Side-chain preferences of a nanobody against a bacterial ABC transporter ATP-binding protein

The site on this bacterial ABC transporter ATP-binding protein posed a problem of mixed chemistry. Aromatic side chains on a helix lay near loops and helix ends bearing acidic groups, basic groups and accessible backbone. A nanobody had to cover the nonpolar surface while still satisfying the polar groups beside it. All structures and effects on binding described here came from a prediction model, and none was measured in a laboratory.

Target sequence: MRQRAALIRTLVLKPELLLLDEPFSALDYQTRLNTANDIGNIIKKEHKTAILVTHDISEAVSLGSQVVVLTRRPATVKRVIPVQFPSGLTPLERRNTPEFKTYFNLIWKELTEHA

Starting nanobody: DVQLVESGGGLVQAGGSLRVSCAASGRTSRTYAMGWFRQAPGKEREFVAAIFLDVDFTYYADSVKGRFTISRDSAKNTVYLQMNSLKPEDTAVYYCAAVPYGSIPLYGASEDFAYWGQGTQVTVSS

This is the structural model for those sequences.
């Protein structure tokens, strides 16, 4: 609830770039899925550019158009993975595609392999 | 927080099979991954297997690949470890562990797991 309200307030100010730093970490699983879906749809509809910082691989794949995998300390770009789904899919709908698990596995391998 | 209770340990002959279970209770809706570690007498606790709960993605230590299978029953908040082709070196206390949302289990390192069960003894006789 509070995460949705905070994003809505930010969008009303019409910023050029949104930074979302662990925006769903305080939410339980089902609320997190629904809130991420709503926020992802709002950002897409408003044609905003957003940077999402998350520890949740599924959030990154469901919301992102590309995923930037960082190395450990010091954090540097290890890989940029374009995320492509059939057009028109919501974040929740992405989770039900065969592509979703493929991206999850790729990102997990990049996170667990040494730099 | 999350409470974890293991069950199903016991004595089994080499080459046999055993399934251990881990029931989770409490704030289980905030659990990102669950896994199994084991500790033999005089050795360090070592990673065995883990599962990401939202996508059922699994990963294993090399020493158990092909012999052990991790799975879950989301309706019961329970994770299972099916252990086949057991060897005497699999003898250990098996611990269930969980990763809360907000942490990444970047490799089966124990520091990524915030919640731990009490353990269940598995003994494989020759």
């Amino acid at each position: 609830m509070r995460q949705r309200a905070a994003l809505i307030r930010t969008l009303v100010l019409k910023p050029e770039l949104l930074l979302l730093d662990e925006p769903f970490s305080a939410l339980d699983y089902q609320t997190r899925l629904n809130t991420a879906n709503d926020i992802g749809n709002i950002i897409k509809k408003e044609h905003k550019t957003a940077i999402l910082v998350t520890h949740d691989i599924s959030e990154a794949v469901s919301l992102g158009s590309q995923v930037v995998v960082l190395t450990r300390r010091p954090a540097t770009v290890k890989r940029v993975i374009p995320v492509q789904f059939p057009s028109g899919l919501t974040p929740l709908e992405r989770r039900n595609t065969p592509e979703f698990k493929t991206y999850f596995n790729l990102i997990w391998k990049e996170l667990t392999e040494h730099a | 927080d999350v409470q974890l209770v293991e069950s199903g340990g016991g004595l089994v002959q080499a080459g046999g099979s055993l399934r251990v279970s881990c029931a989770a209770s409490g704030r289980t809706s905030r659990t990102y991954a669950m896994g199994w570690f084991r500790q033999a007498p005089g050795k360090e606790r070592e990673f065995v297997a883990a599962i990401f709960l939202d996508v059922d993605f699994t990963y294993y230590a090399d020493s158990v690949k092909g012999r052990f299978t991790i799975s879950r029953d989301s309706a019961k908040n329970t994770v299972y470890l099916q252990m086949n082709s057991l060897k005497p070196e699999d003898t250990a206390v098996y611990y269930c562990a969980a990763v809360p949302y907000g942490s990444i289990p970047l490799y089966g390192a124990s520091e990524d797991f915030a919640y731990w069960g009490q353990g269940t003894q598995v003994t494989v006789s020759s």

Residues were numbered sequentially along each chain, without an antibody numbering scheme. Each mutant was built on and compared with the current lead, initially the starting nanobody. All mutations were in the binder.

(1) The first mutant combined D to E at position 54 with Y to L at position 59, both in CDR2. Binder D54 had packed against target Y29, hydrogen-bonded to S58 and formed a salt bridge with R95, despite lying near the target's acidic D56. Binder Y59 had rested on target W108. Predicted affinity fell sharply, and no reliable binding pose emerged. Glutamate keeps the charge but reaches farther, and leucine lacks a flat ring, so either could have spoiled the fit.

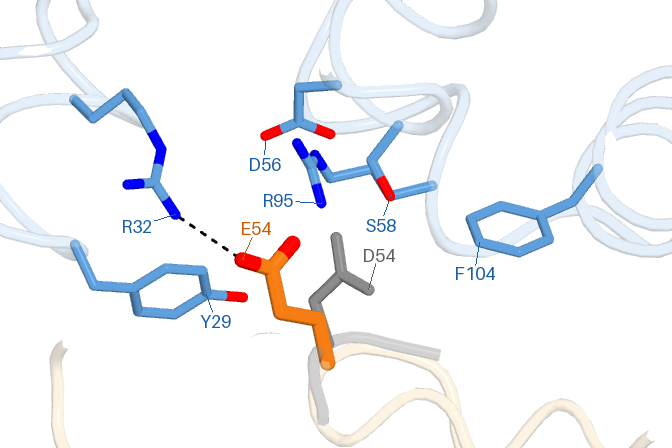
D to E at position 54 beside target Y29, D56, S58 and R95, with the old side chain gray, the new one orange and target residues blue. Throughout, dashed lines are the polar contacts of just the one model drawn; the discussion ignores those that don't recur across predictions.

(2) S to N at position 29 was paired with Y to K at position 59. Binder S29, in CDR1, had only grazed target D28, Y29 and R32, while Y59 lay against target W108. Again there was a large fall in predicted affinity, and the model could not place the binder with confidence. Losing the ring at position 59 was common to both mutants so far, although neither tested it alone.

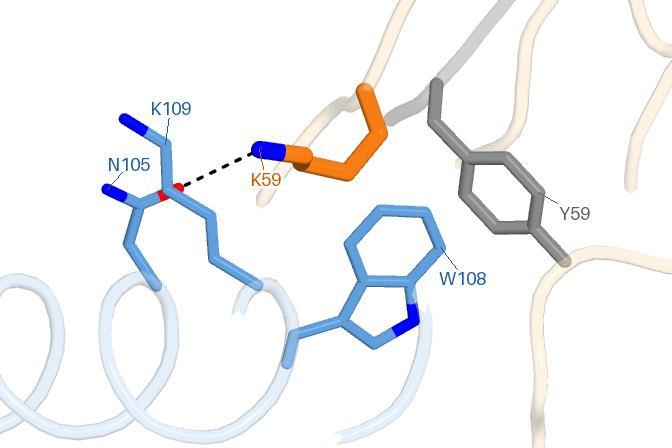
Y to K at position 59, with target N105, W108 and K109.

(3) Next came Y to S at position 32 and Y to F at position 59. Binder Y32 had packed on target D56 and hydrogen-bonded to the backbone of I57, and Y59 had covered target W108. Predicted affinity rose, and this mutant became the current lead. S32 made no lasting contact, whereas F59 stayed on the tryptophan, suggesting that the ring mattered there more than the hydroxyl. In CDR3, binder L106 gained packing on target T112, and Y107 a hydrogen bond to its backbone. Removing the bulk at position 32 may have let that loop settle differently.

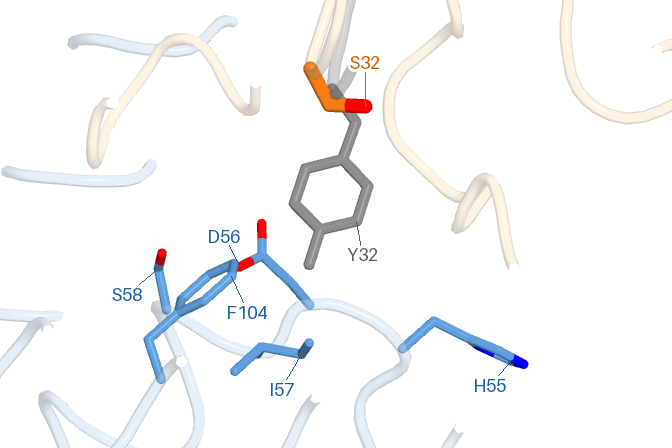
Y to S at position 32, with target H55, D56, I57 and S58.

(4) CDR1 received S to G at position 29 and R to F at position 30. The serine had made only glancing contacts. The arginine had hydrogen-bonded to the backbone of target L27 but sat near the like charge of target R32. The pair raised predicted affinity and was carried forward. The backbone of binder G29 now hydrogen-bonded to the target's Y29 backbone and to R32, while F30 packed on target A26, L27 and D28. Glycine's flexibility and relief of charge repulsion were both plausible contributors.

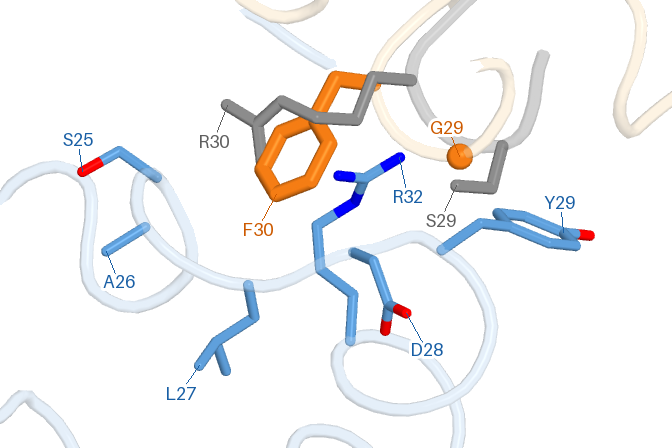
R to F at position 30 and S to G at position 29, with target A26, L27, D28, Y29 and R32.

(5) G to L at position 29 was tested with Y to L at position 107. The glycine had supplied backbone hydrogen bonds to target Y29 and R32. The tyrosine had packed on target T112 and A115 and bonded to the T112 backbone. Predicted affinity dropped steeply, with no trustworthy pose to inspect. Both ends of the interface had been altered, so the loss could not be assigned to either.

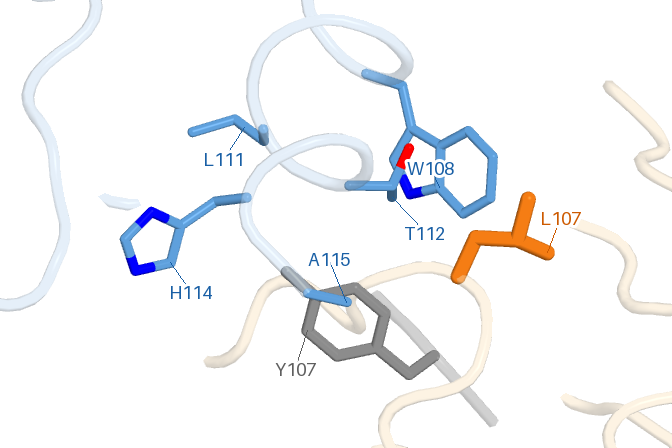
Y to L at position 107, with target W108, L111, T112 and A115.

(6) This mutant carried V to R at position 55 and Y to E at position 107. Binder V55 had nestled against target F100, K101 and F104, and Y107 had engaged the end of the same helix around T112. A large fall in predicted affinity followed. R55 hydrogen-bonded to the backbone of target R95 but lost the valine's packing, and E107 merely brushed target T112, E113 and H114. Charged groups probably made poor substitutes for these packing side chains, especially near target residues of the same sign.

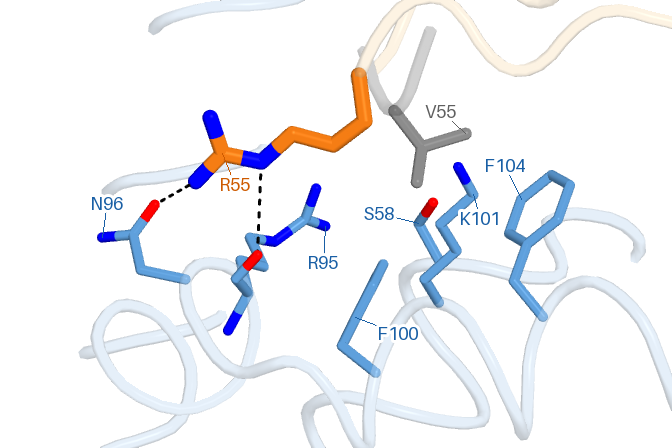
V to R at position 55, with target R95, F100, K101 and F104.

(7) Y to H at position 101 accompanied Y to W at position 107. Binder Y101 had packed among target S25, R32, H55, D56 and E59, hydrogen-bonding to the last, while Y107 lay on target T112 and A115. Predicted affinity fell. H101 retained S25, R32 and D56 but lost H55 and E59, and W107 scarcely reached target W108. Histidine was probably too short to span the polar patch, and the larger indole did not reproduce tyrosine's fit.

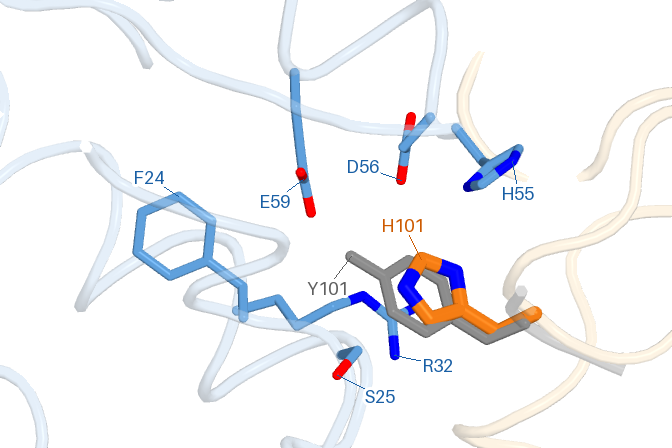
Y to H at position 101, with target S25, R32, H55, D56 and E59.

(8) D to T at position 54 was joined by G to Y at position 102. The aspartate had bonded to target S58 and R95, and the glycine backbone to target H55. The model gave a far lower predicted affinity and no dependable pose. Threonine cannot form the salt bridge, and a large ring may not have fitted where the CDR3 backbone approached the target.

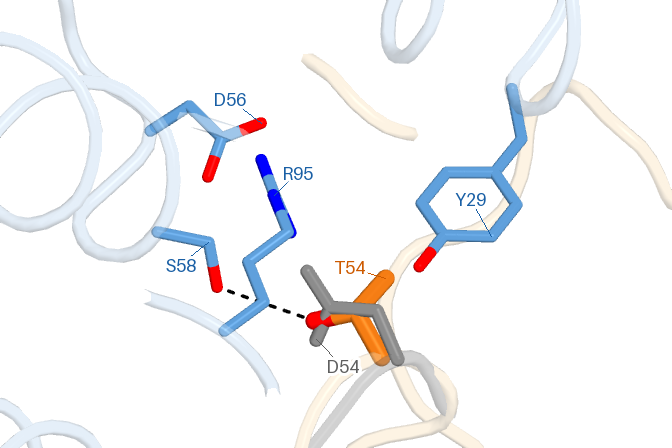
D to T at position 54, with target Y29, D56, S58 and R95.

(9) The mutations here were F to I at position 57 and G to L at position 102. Binder F57 had lain across target F104, N105 and W108, and G102 had hydrogen-bonded to target H55. Predicted affinity fell heavily, and the pose was again uncertain. Both new residues were hydrophobic, which suggested that nonpolar character could not replace a broad ring, glycine's compactness, or both.

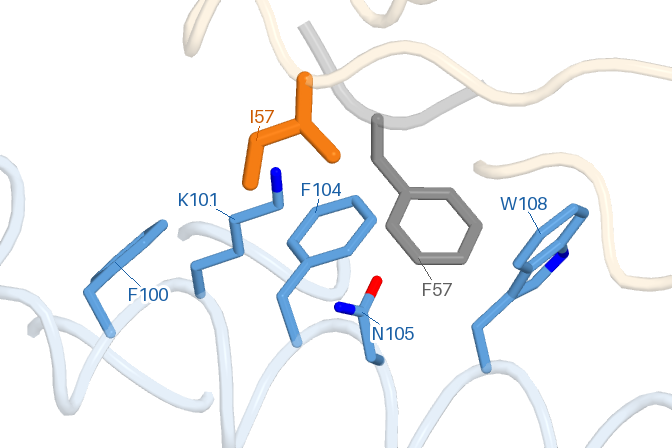
F to I at position 57, with target F104, N105 and W108.

(10) In CDR3, S to R at position 103 was combined with I to L at position 104. The serine had skimmed target H55, and the isoleucine had packed on it. Predicted affinity rose, making this mutant the current lead. L104 reached target I57 as well as H55, and binder L106 gained packing on target W108. Moving the side-chain branch outward may have improved the fit. R103 still hardly touched H55, so its contacts explained no contribution it might have made.

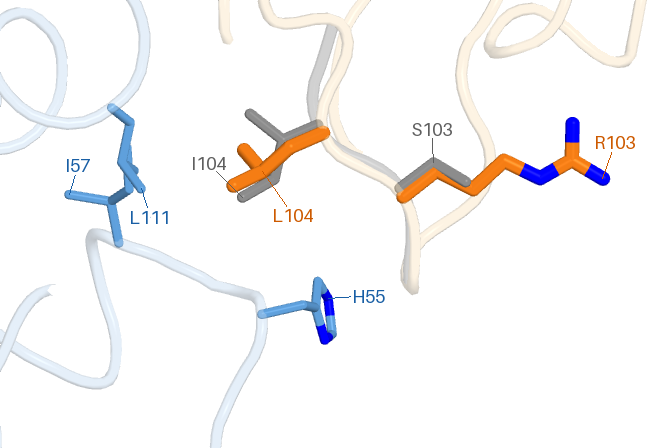
I to L at position 104 and S to R at position 103, with target H55, I57 and L111.

(11) F to S at position 57 was made together with L to Y at position 104. The phenylalanine had covered target K101, F104, N105 and W108, and the leucine target H55 and I57. The fall in predicted affinity was large. S57 offered only a hydrogen bond to target N105. Y104 packed on target D56, I57, F104 and W108 and hydrogen-bonded to D56 and the I57 backbone, but binder L106 left target W108 and Y101 lost its packing on target E59. The new contacts apparently could not repay the missing ring and the disturbed neighbours.

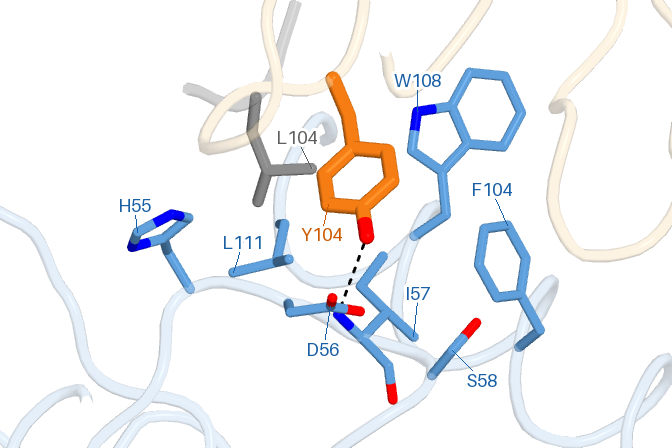
L to Y at position 104, with target H55, D56, I57, F104 and W108.

(12) This mutant introduced F to Y at position 52 and R to E at position 103. Binder F52 had packed on target F104 and W108, while R103 lay at the fringe near target H55. Predicted affinity fell a long way. Y52 kept the same partners and E103 had no steady contact. Binder Y107 gained a backbone partner in target L111, but G29 lost its bond to target R32, and binder V55 and D56 parted from target K101. A poorly accommodated hydroxyl or the charge reversal might have shifted the binder, though the local contacts did not show which.

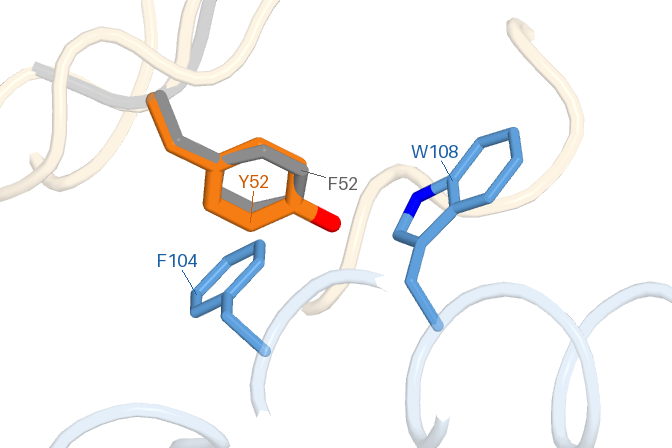
F to Y at position 52, with target F104 and W108.

(13) F to I at position 52 was paired with D to S at position 54. The phenylalanine had contacted target F104 and W108, and the aspartate target Y29, S58 and R95. Predicted affinity decreased greatly. I52 still touched both aromatics and S54 kept Y29 and S58, but the salt bridge vanished, as did the contacts of binder V55, D56 and F57 with target K101. CDR2 had probably become less well seated on the helix.

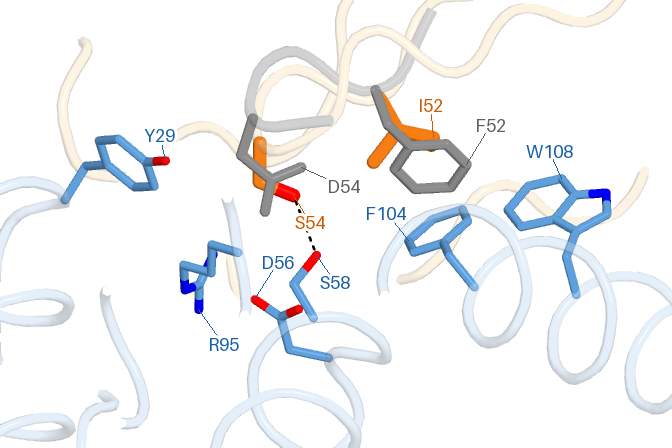
D to S at position 54 and F to I at position 52, with target Y29, S58, R95, F104 and W108.

(14) Tyrosines entered through F to Y at position 30 and D to Y at position 54. Binder F30 had packed on target L27 and D28, and D54 had bridged target S58 and R95. Predicted affinity fell. Y30 kept its partners, whereas Y54 retained only packing on target Y29, and binder V55 and F57 lost target K101. The missing polar bonds were a likely cause. However, this fall was milder than with the other replacements of D54, so the salt bridge alone could not account for the larger ones.

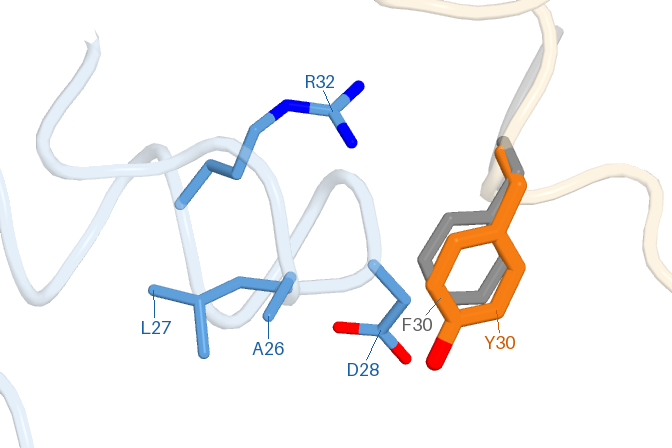
F to Y at position 30, with target A26, L27, D28 and R32.

(15) G to L at position 29 returned, now with Y to M at position 107. The glycine had bonded to target Y29 and R32, and the tyrosine had packed on target T112. The result was a fall in predicted affinity. L29 kept the backbone bond to Y29 and packed on target D28 but lost R32, while M107 stayed on T112 and binder V55 lost target K101. Leucine at position 29 was thus compatible with a pose, although it may have hindered the backbone's approach to R32.

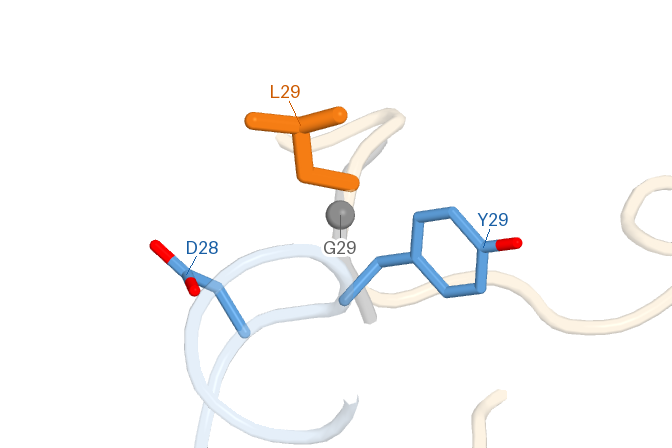
G to L at position 29, with target D28 and Y29.

(16) F to I at position 52 was combined with G to S at position 102. The ring had lain on target F104 and W108, and the glycine had hydrogen-bonded to target H55. Predicted affinity fell sharply. I52 kept its partners, but S102 lost the bond and CDR2 again withdrew from target K101. Binder Y101 gained bonds to target H55 and D56, and L104 reached target W108, evidently without compensating. Both mutants with I52 lost K101, hinting that the shape at position 52 helped to position the loop.

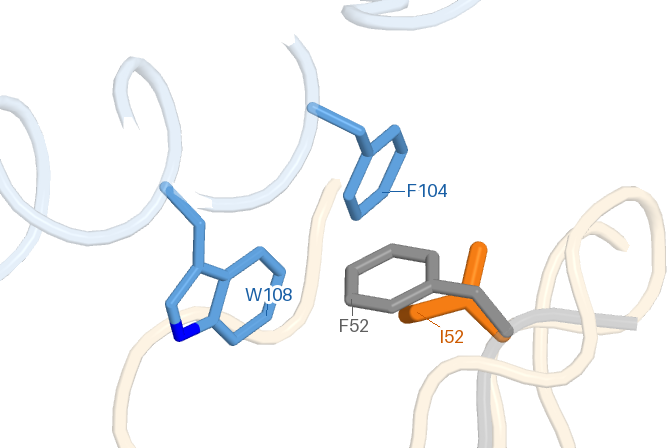
F to I at position 52, with target F104 and W108.

The best design overall was mutant 10, which carried G29, F30, S32, F59, R103 and L104. Its predicted affinity was far above that of the starting nanobody, and its interface was modelled with confidence.

Final sequence: DVQLVESGGGLVQAGGSLRVSCAASGRTGFTSAMGWFRQAPGKEREFVAAIFLDVDFTFYADSVKGRFTISRDSAKNTVYLQMNSLKPEDTAVYYCAAVPYGRLPLYGASEDFAYWGQGTQVTVSS

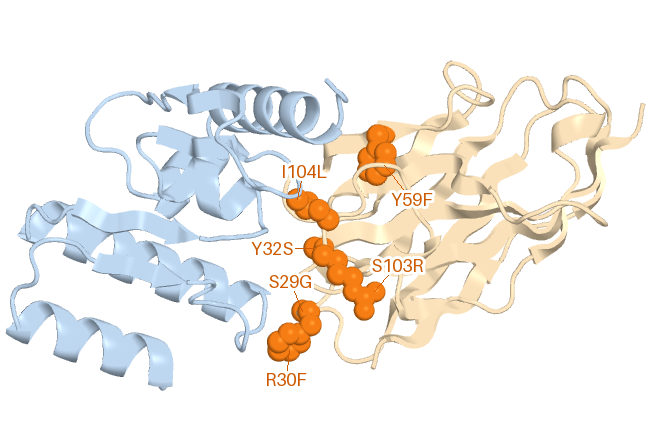
The final complex, with the target pale blue, the binder pale orange and side chains that differ from the start as orange spheres.

Because mutations came in pairs, the preferences at single positions remained inferences. The predictions favored phenylalanines at binder positions 52, 57 and 59 over the target's F104 and W108 surface, with a compact valine at 55. They favored aspartate at 54 for target S58 and R95, and tyrosine at 101 to reach E59. Glycines at 29 and 102 suited close backbone contact with target Y29, R32 and H55, alongside an uncharged phenylalanine at 30 and a small residue at 32. Leucine at 104 covered target H55 and I57, while binder L106 and Y107 held the helix end at target T112. The role of arginine at 103 was unresolved. The predictions argued against removing the CDR2 rings, replacing D54, enlarging either glycine or putting charge at positions 55 and 107.